# Nanobody variants against a Hyphomicrobiales DUF3240 protein

The target was a DUF3240 domain-containing protein from Hyphomicrobiales, possibly a single domain of it.

Target sequence: MQIVEVFLPLDTGSGIPIEPEIIEGIVGGLADRFGGATAFTRAPADGLWKQGATMQKDRILIIEVMVSELDQGWWKKYRTKLEREFEQDEVLIRVTSCRTI

Starting nanobody (VHH) sequence: EVQLVESGGGLVQPGGSLRLSCAASGFTFLYFARSWVRQAPGKGLEWVATIYAGLSDGDYVDSVKGRFTISRDNAKKSLYLQMNSLRAEDTAVYYCAKYQERNDKIVSRGQGTLVTVSS

Folding the sequences together gives this model.
């Protein structure tokens, strides 16, 4: 089993929020394809006490799916489509090996 | 139950264009009815294109790349297929489909719309 984590910004560099419909579609589509998906927001811990650091610049959506077999070709194409949609030079997709009991 | 209704088919000359539409009822359209498939005379179903849920981009079978464009209007609950530079081999009944990628399975489809490409 492998955990695939997709890291997406929730705001643009100019502070424009990503449309919720896009987020809902991505999570729903991955859930349909892989039998489930979990999404959560992570705020960075470092620098949050310092005035001037904004939660908007640091908000990250993490979409997590568990897969029995990793199709690297599909995920690489999917990453390219995410980069285009979110206007990002690079979208991080992290894969971690795991076991379930 | 989701109902899918295809339209926009017809007779067109080679090199011509058509735009197919698929109207869906029900809330689940946003996540599931994302594919066009076709059946040429005497052949089985062939996958044509899929738009990724939540995204404006899609994947295409090689034979239609650069000629066909899949798109979606979520407000109208509609899926579209813009077909340009049509060829005789594109002649088929076209269906929009609820496609489950996990099982590589068409879950549901409409009655289809006939596209005929002929001189």
């Amino acid at each position: 089993m492998q955990i695939v984590e997709v890291f997406l910004p929730l705001d643009t560099g100019s502070g424009i929020p990503i449309e919720p419909e896009i987020i809902e579609g991505i999570v729903g589509g991955l859930a349909d394809r892989f039998g489930g998906a979990t999404a959560f927001t992570r705020a960075p811990a470092d620098g949050l006490w310092k005035q001037g650091a904004t939660m908007q610049k640091d908000r990250i959506l993490i979409i997590e799916v568990m897969v029995s077999e990793l199709d690297q070709g599909w995920w690489k194409k999917y990453r390219t489509k995410l980069e285009r949609e979110f206007e990002q030079d690079e979208v991080l997709i992290r894969v971690t090996s795991c076991r379930t009991i | 139950e989701v109902q899918l209704v295809e339209s926009g088919g017809g007779l067109v000359q080679p090199g011509g264009s058509l735009r197919l539409s698929c109207a869906a009822s029900g809330f689940t359209f946003l996540y599931f009815a994302r594919s066009w498939v076709r059946q040429a005379p005497g052949k089985g179903l062939e996958w044509v294109a899929t738009i990724y849920a939540g995204l404006s981009d899609g994947d295409y079978v090689d034979s239609v790349k650069g000629r066909f464009t899949i798109s979606r209007d979520n407000a109208k609950k509609s899926l579209y297929l813009q077909m340009n530079s049509l060829r005789a081999e594109d002649t088929a009944v076209y269906y929009c489909a609820k496609y489950q990628e996990r099982n590589d399975k068409i879950v549901s489809r409409g009655q289809g719309t006939l596209v005929t490409v002929s001189s």

The site was mostly helical, spanning parts of target E21–F34 and W74–E85, plus the loop residue E69. It mixed charged side chains with hydrophobic ones and glycines. Numbering is sequential along each chain and follows no antibody scheme. All structures and binding effects were computed, and none was tested experimentally.

## 1. F32H, L55H and R102Q

Combining F32H in CDR1, L55H in CDR2 and R102Q in CDR3 lowered predicted affinity. Neither this variant nor the starting nanobody could be placed reliably on the target, so contacts could not explain the difference. The start remained the current lead.

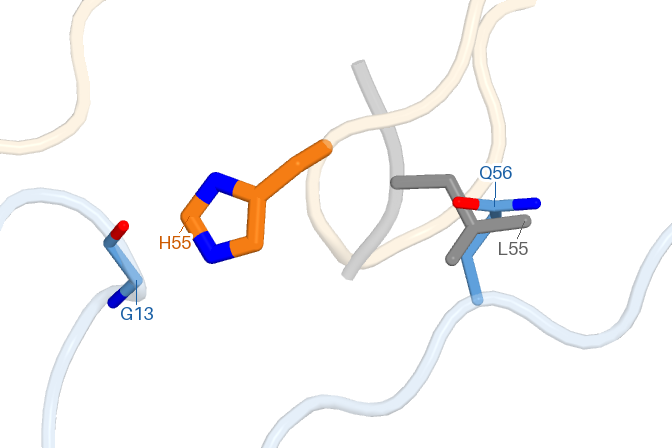
L55H near target G13 and Q56, with the binders overlaid, the old side chain gray, the new one orange and target residues blue. The close-ups each come from a single predicted structure, whose polar contacts are dashed; the discussion ignores those that don't recur across predictions.

## 2. D59Y, Q100Y and E101Q

The predicted effect of D59Y in CDR2 with Q100Y and E101Q in CDR3 was negative. The mutations removed two negative charges and added two aromatic rings, but the binding geometry was too uncertain to show which mattered.

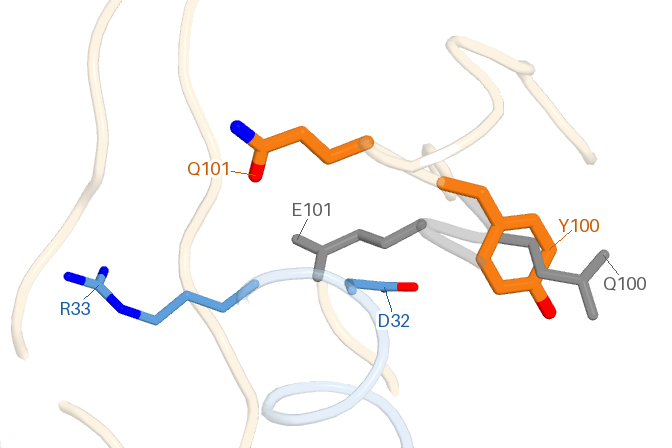
E101Q and Q100Y in overlaid binders, with target D32 and R33.

## 3. R102E

R102E alone reduced predicted binding. This charge reversal in CDR3 gave no dependable picture of the interface, and the current lead kept its arginine.

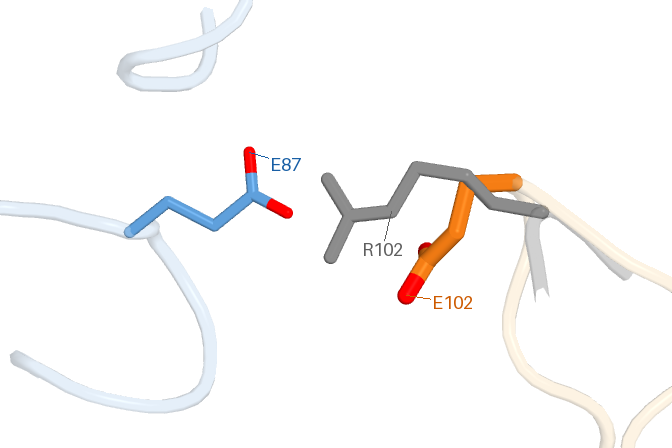
R102E in overlaid binders, with target E87.

## 4. Y31T

With Y31T in CDR1, predicted binding was essentially unchanged. Threonine kept a hydroxyl group while dropping the ring, but neither residue had a well-defined target partner. The current lead stayed the same.

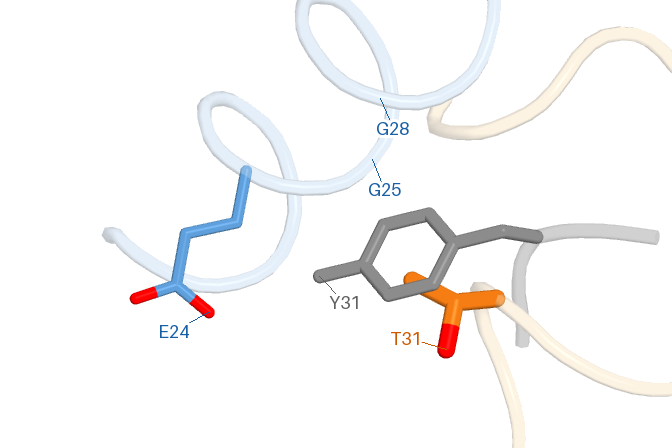
Y31T beside target E24, G25 and G28.

## 5. E101G

The modelled interaction got weaker with E101G, which was set aside. Glycine removed a charge and may have loosened CDR3, although there was no trustworthy complex to support that reading.

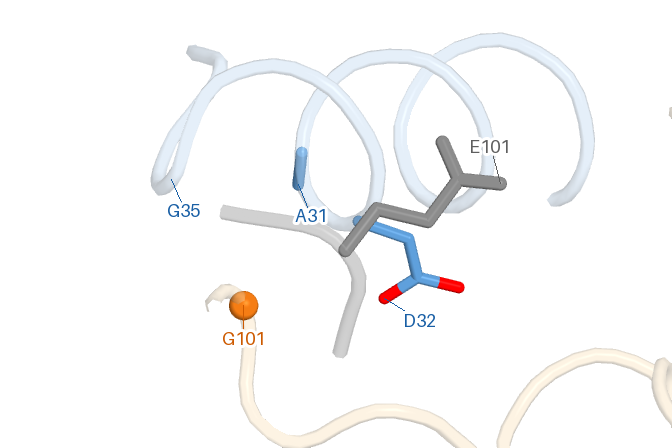
E101G in overlaid binders, with target A31, D32 and G35.

## 6. F32L

F32L made the nanobody less likely to bind, by the model. Leucine kept this CDR1 position hydrophobic but changed its shape. With the binder's placement unresolved, the cause was unclear, and phenylalanine stayed.

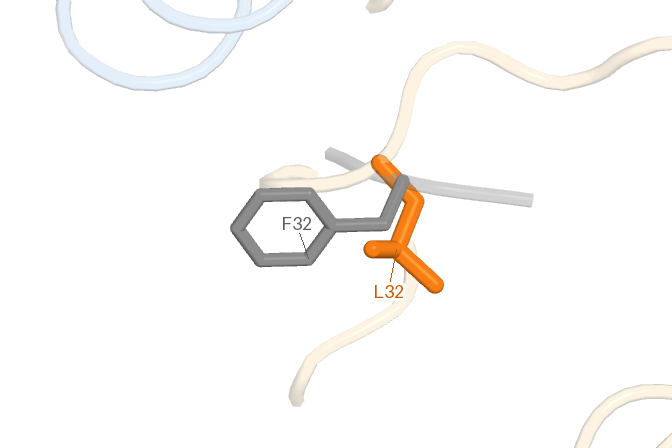
F32L in overlaid binders, with no target residue close enough to draw.

## 7. Y52F and S56K

Predicted affinity was lower for Y52F with S56K. Both CDR2 positions lost a hydroxyl, and one gained a positive charge. No reliable contacts separated their effects, and neither mutation was kept.

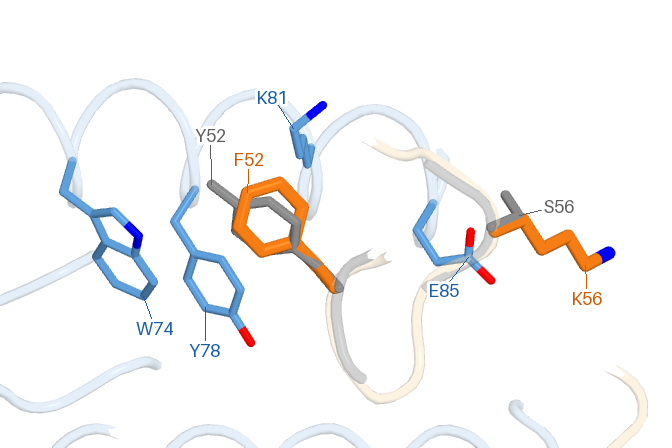
Y52F and S56K with target W74, Y78, K81 and E85.

## 8. Y52P and E101R

Pairing Y52P with E101R had a negative predicted effect. Proline may have constrained the CDR2 backbone, while arginine reversed a CDR3 charge. The complex remained too uncertain to implicate either.

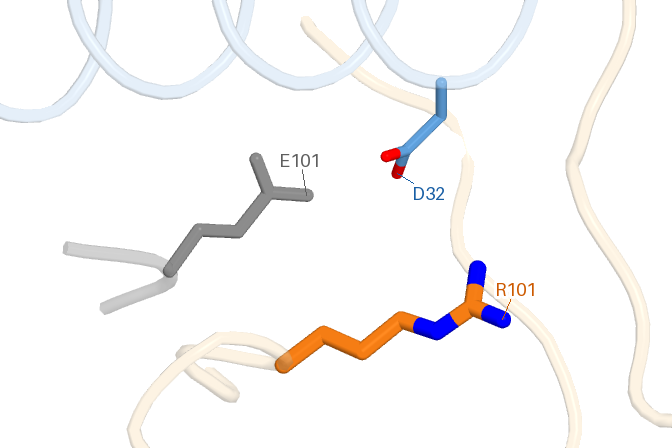
E101R in overlaid binders, with target D32.

## 9. G54Q and E101D

G54Q and E101D together weakened the modelled interaction. One added a side chain in CDR2 and the other shortened an acidic one in CDR3, but there was again no settled interface to interpret.

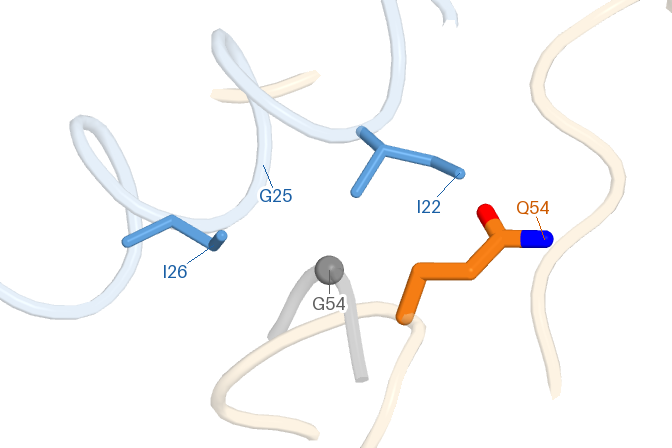
G54Q near target I22, G25 and I26.

## 10. S56N

Predicted binding was reduced by S56N. A larger amide apparently suited this CDR2 position less well than a small hydroxyl, though no contacts could be assigned. The starting nanobody was still the current lead.

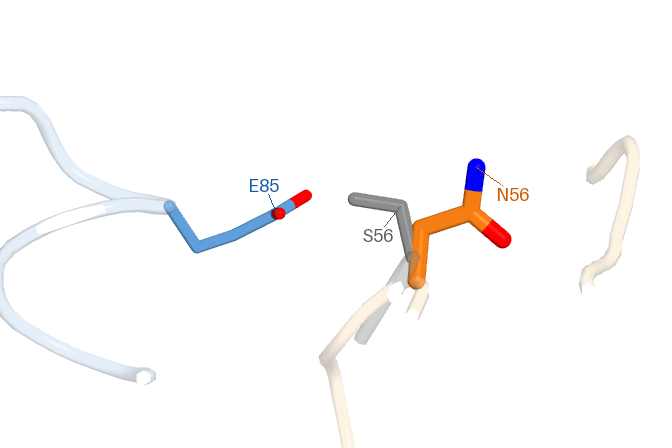
S56N beside target E85.

## 11. D57E, E101G and R102E

The combination of D57E, E101G and R102E gave higher predicted affinity and became the current lead. The nanobody now took a well-defined position on the target. In CDR2, E57 lay against target R84 and formed a salt bridge with it. In CDR3, G101 grazed target D32 and R33, while E102 rested on target F34 and hydrogen-bonded to target S68.

E101G and R102E had each been unfavorable alone, so either D57E outweighed them or the mutations depended on one another. Glutamate's extra reach toward R84 may have helped, but D57E was never tried separately.

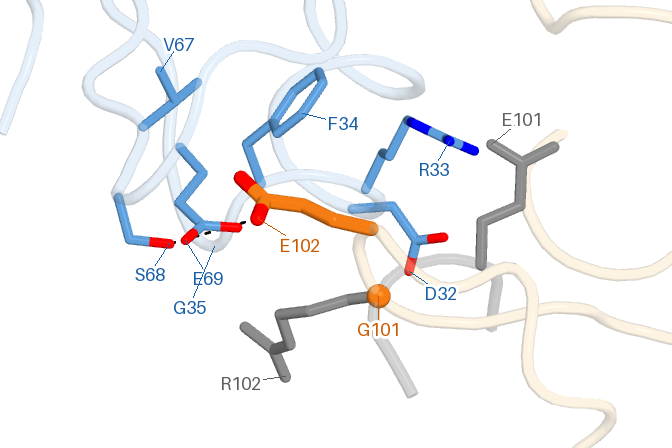
R102E and E101G with target D32, R33, F34, G35, V67, S68 and E69.

## 12. Y99I

Y99I greatly improved predicted binding and was carried forward. At this CDR3 position, both tyrosine and isoleucine made only glancing contact with target D32. Elsewhere, binder Y52 lost its packing against target Y78, and binder E102 lost its hydrogen bond to target S68.

The contacts therefore did not explain the gain. One possibility is that the smaller, branched hydrophobic side chain better supported the loop's shape.

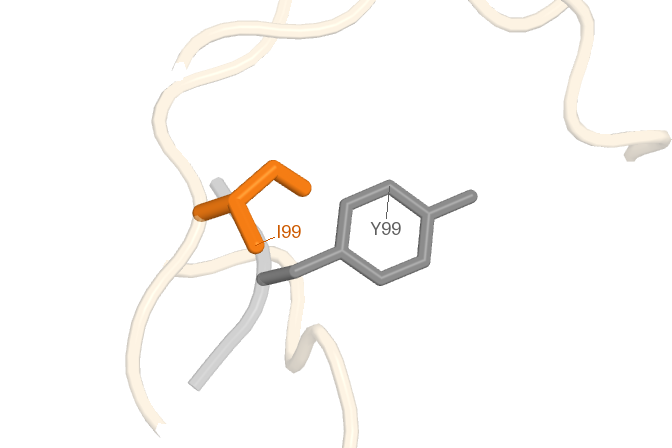
Y99I, with no target residue close enough to draw.

## 13. R34M

With R34M in CDR1, the modelled interaction got stronger, and this variant became the current lead. Neither arginine nor methionine made persistent contact with the target, but binder Y52 regained its packing against target Y78. The benefit was probably indirect, perhaps because an uncharged, hydrophobic side chain fitted better within the nanobody.

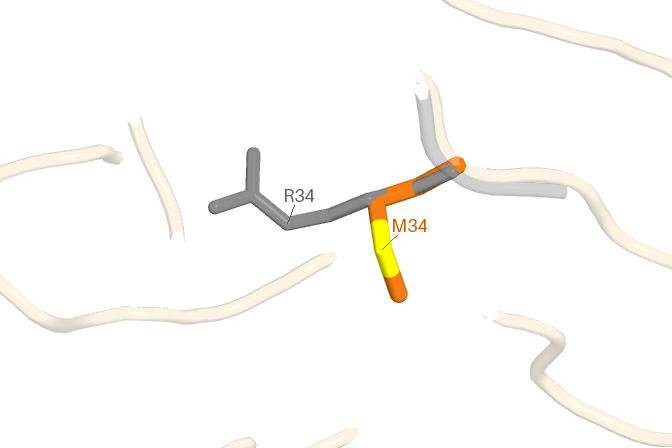
Binder R34M, with no target residue near enough to show.

## 14. Y52R, A53L and I99T

Y52R, A53L and I99T together made predicted affinity far lower, and none was kept. In the current lead, Y52 hydrogen-bonded to target W74 and nestled against target W74, Y78 and K81. Binder A53 sat against target G25, and binder I99 brushed target D32. The variant could no longer be placed reliably.

Arginine may have lost the aromatic packing while bringing positive charge near K81, and leucine may have been too bulky for the close approach to G25. Threonine could also have undone the benefit of I99. These effects could not be separated.

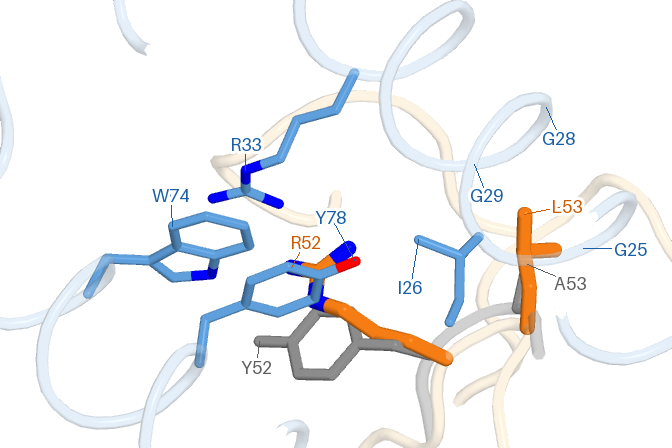
Y52R and A53L in overlaid binders, with target G25, I26, G28, G29, R33, W74 and Y78.

## 15. Y31T and F32S

The predicted effect of Y31T with F32S was positive, and both entered the current lead. Binder Y31 had leaned on target E24, whereas T31 lay against target G28. Binder F32 had contacted target D32, but S32 had no lasting partner. Binder Y52 also lost its packing against target K81.

Smaller CDR1 residues may have fitted better against the helix, whose glycines allow a close approach. However, Y31T alone had been neutral in the starting nanobody and F32L had been unfavorable, so size alone was no explanation. The gain could have come from serine, the pairing or the intervening mutations.

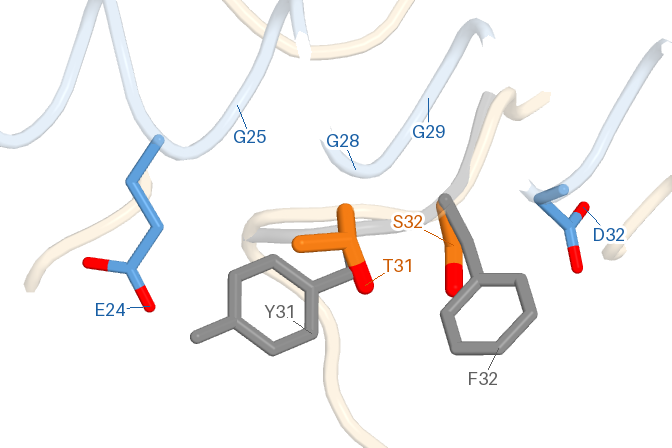
Y31T and F32S with target E24, G25, G28, G29 and D32.

## 16. G58K, D59I and E102A

The variant carrying G58K, D59I and E102A was far less likely to bind, by the model, and the current lead stood. Beforehand, binder G58 lightly touched target K81, and binder D59 formed a salt bridge with that lysine. Binder E102 lay against target R33 and F34 and made backbone hydrogen bonding with R33. Afterward, no dependable binding geometry remained.

Adding a lysine while removing an aspartate plausibly turned attraction to K81 into repulsion, and alanine offered less packing surface than glutamate. No single mutation could be blamed.

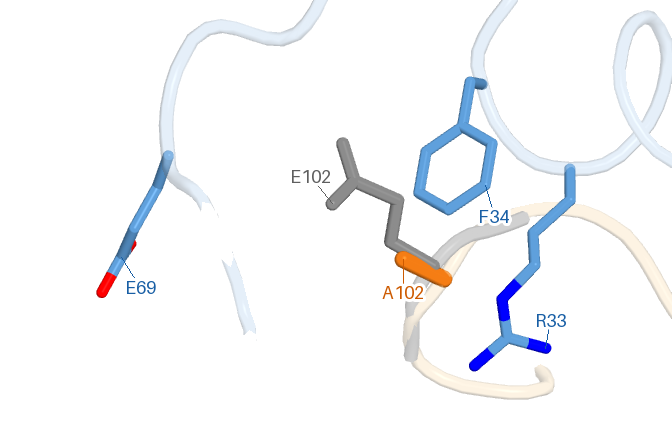
E102A with target R33, F34 and E69.

## The overall best design

Variant 15 was the best overall, with far higher predicted affinity than the start and a confidently modelled interface. It carried Y31T, F32S, R34M, D57E, Y99I, E101G and R102E.

Final sequence: EVQLVESGGGLVQPGGSLRLSCAASGFTFLTSAMSWVRQAPGKGLEWVATIYAGLSEGDYVDSVKGRFTISRDNAKKSLYLQMNSLRAEDTAVYYCAKIQGENDKIVSRGQGTLVTVSS

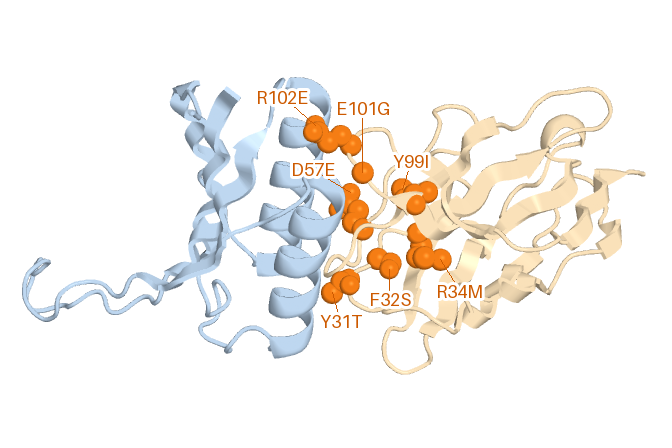
The whole final complex, with the target pale blue, the binder pale orange and side chains that differ from the start as orange spheres.

## What this target wants from a binder

The predictions favored a CDR2 that combined hydrophobic packing with acidic side chains. Binder Y52 met target W74 and Y78, L55 lay among target I26, Y78, K81 and E85, and the small A53 fitted against target G25. Binder S56 hydrogen-bonded to target E85, while E57 and D59 paired with target R84 and K81, respectively.

In CDR1, the favored design placed hydrophobic L30 against target E21, E24 and G25, and compact T31 against target G28. In CDR3, polar Q100 hydrogen-bonded to target D32. Binder G101 and E102 engaged target R33 through backbone hydrogen bonds, and acidic D104 added a salt bridge to it. Hydrophobic binder residues I99 and M34 each improved predicted binding despite little or no target contact.

The predictions disfavored S56N and F32L in the starting nanobody, as well as every combination that replaced binder Y52 or D59. Bulk at binder position 53 and positive charge near target K81 also looked worth avoiding, though that evidence came only from combined mutations. Binder G101 and E102 were favored together with E57, but not as single changes to the start.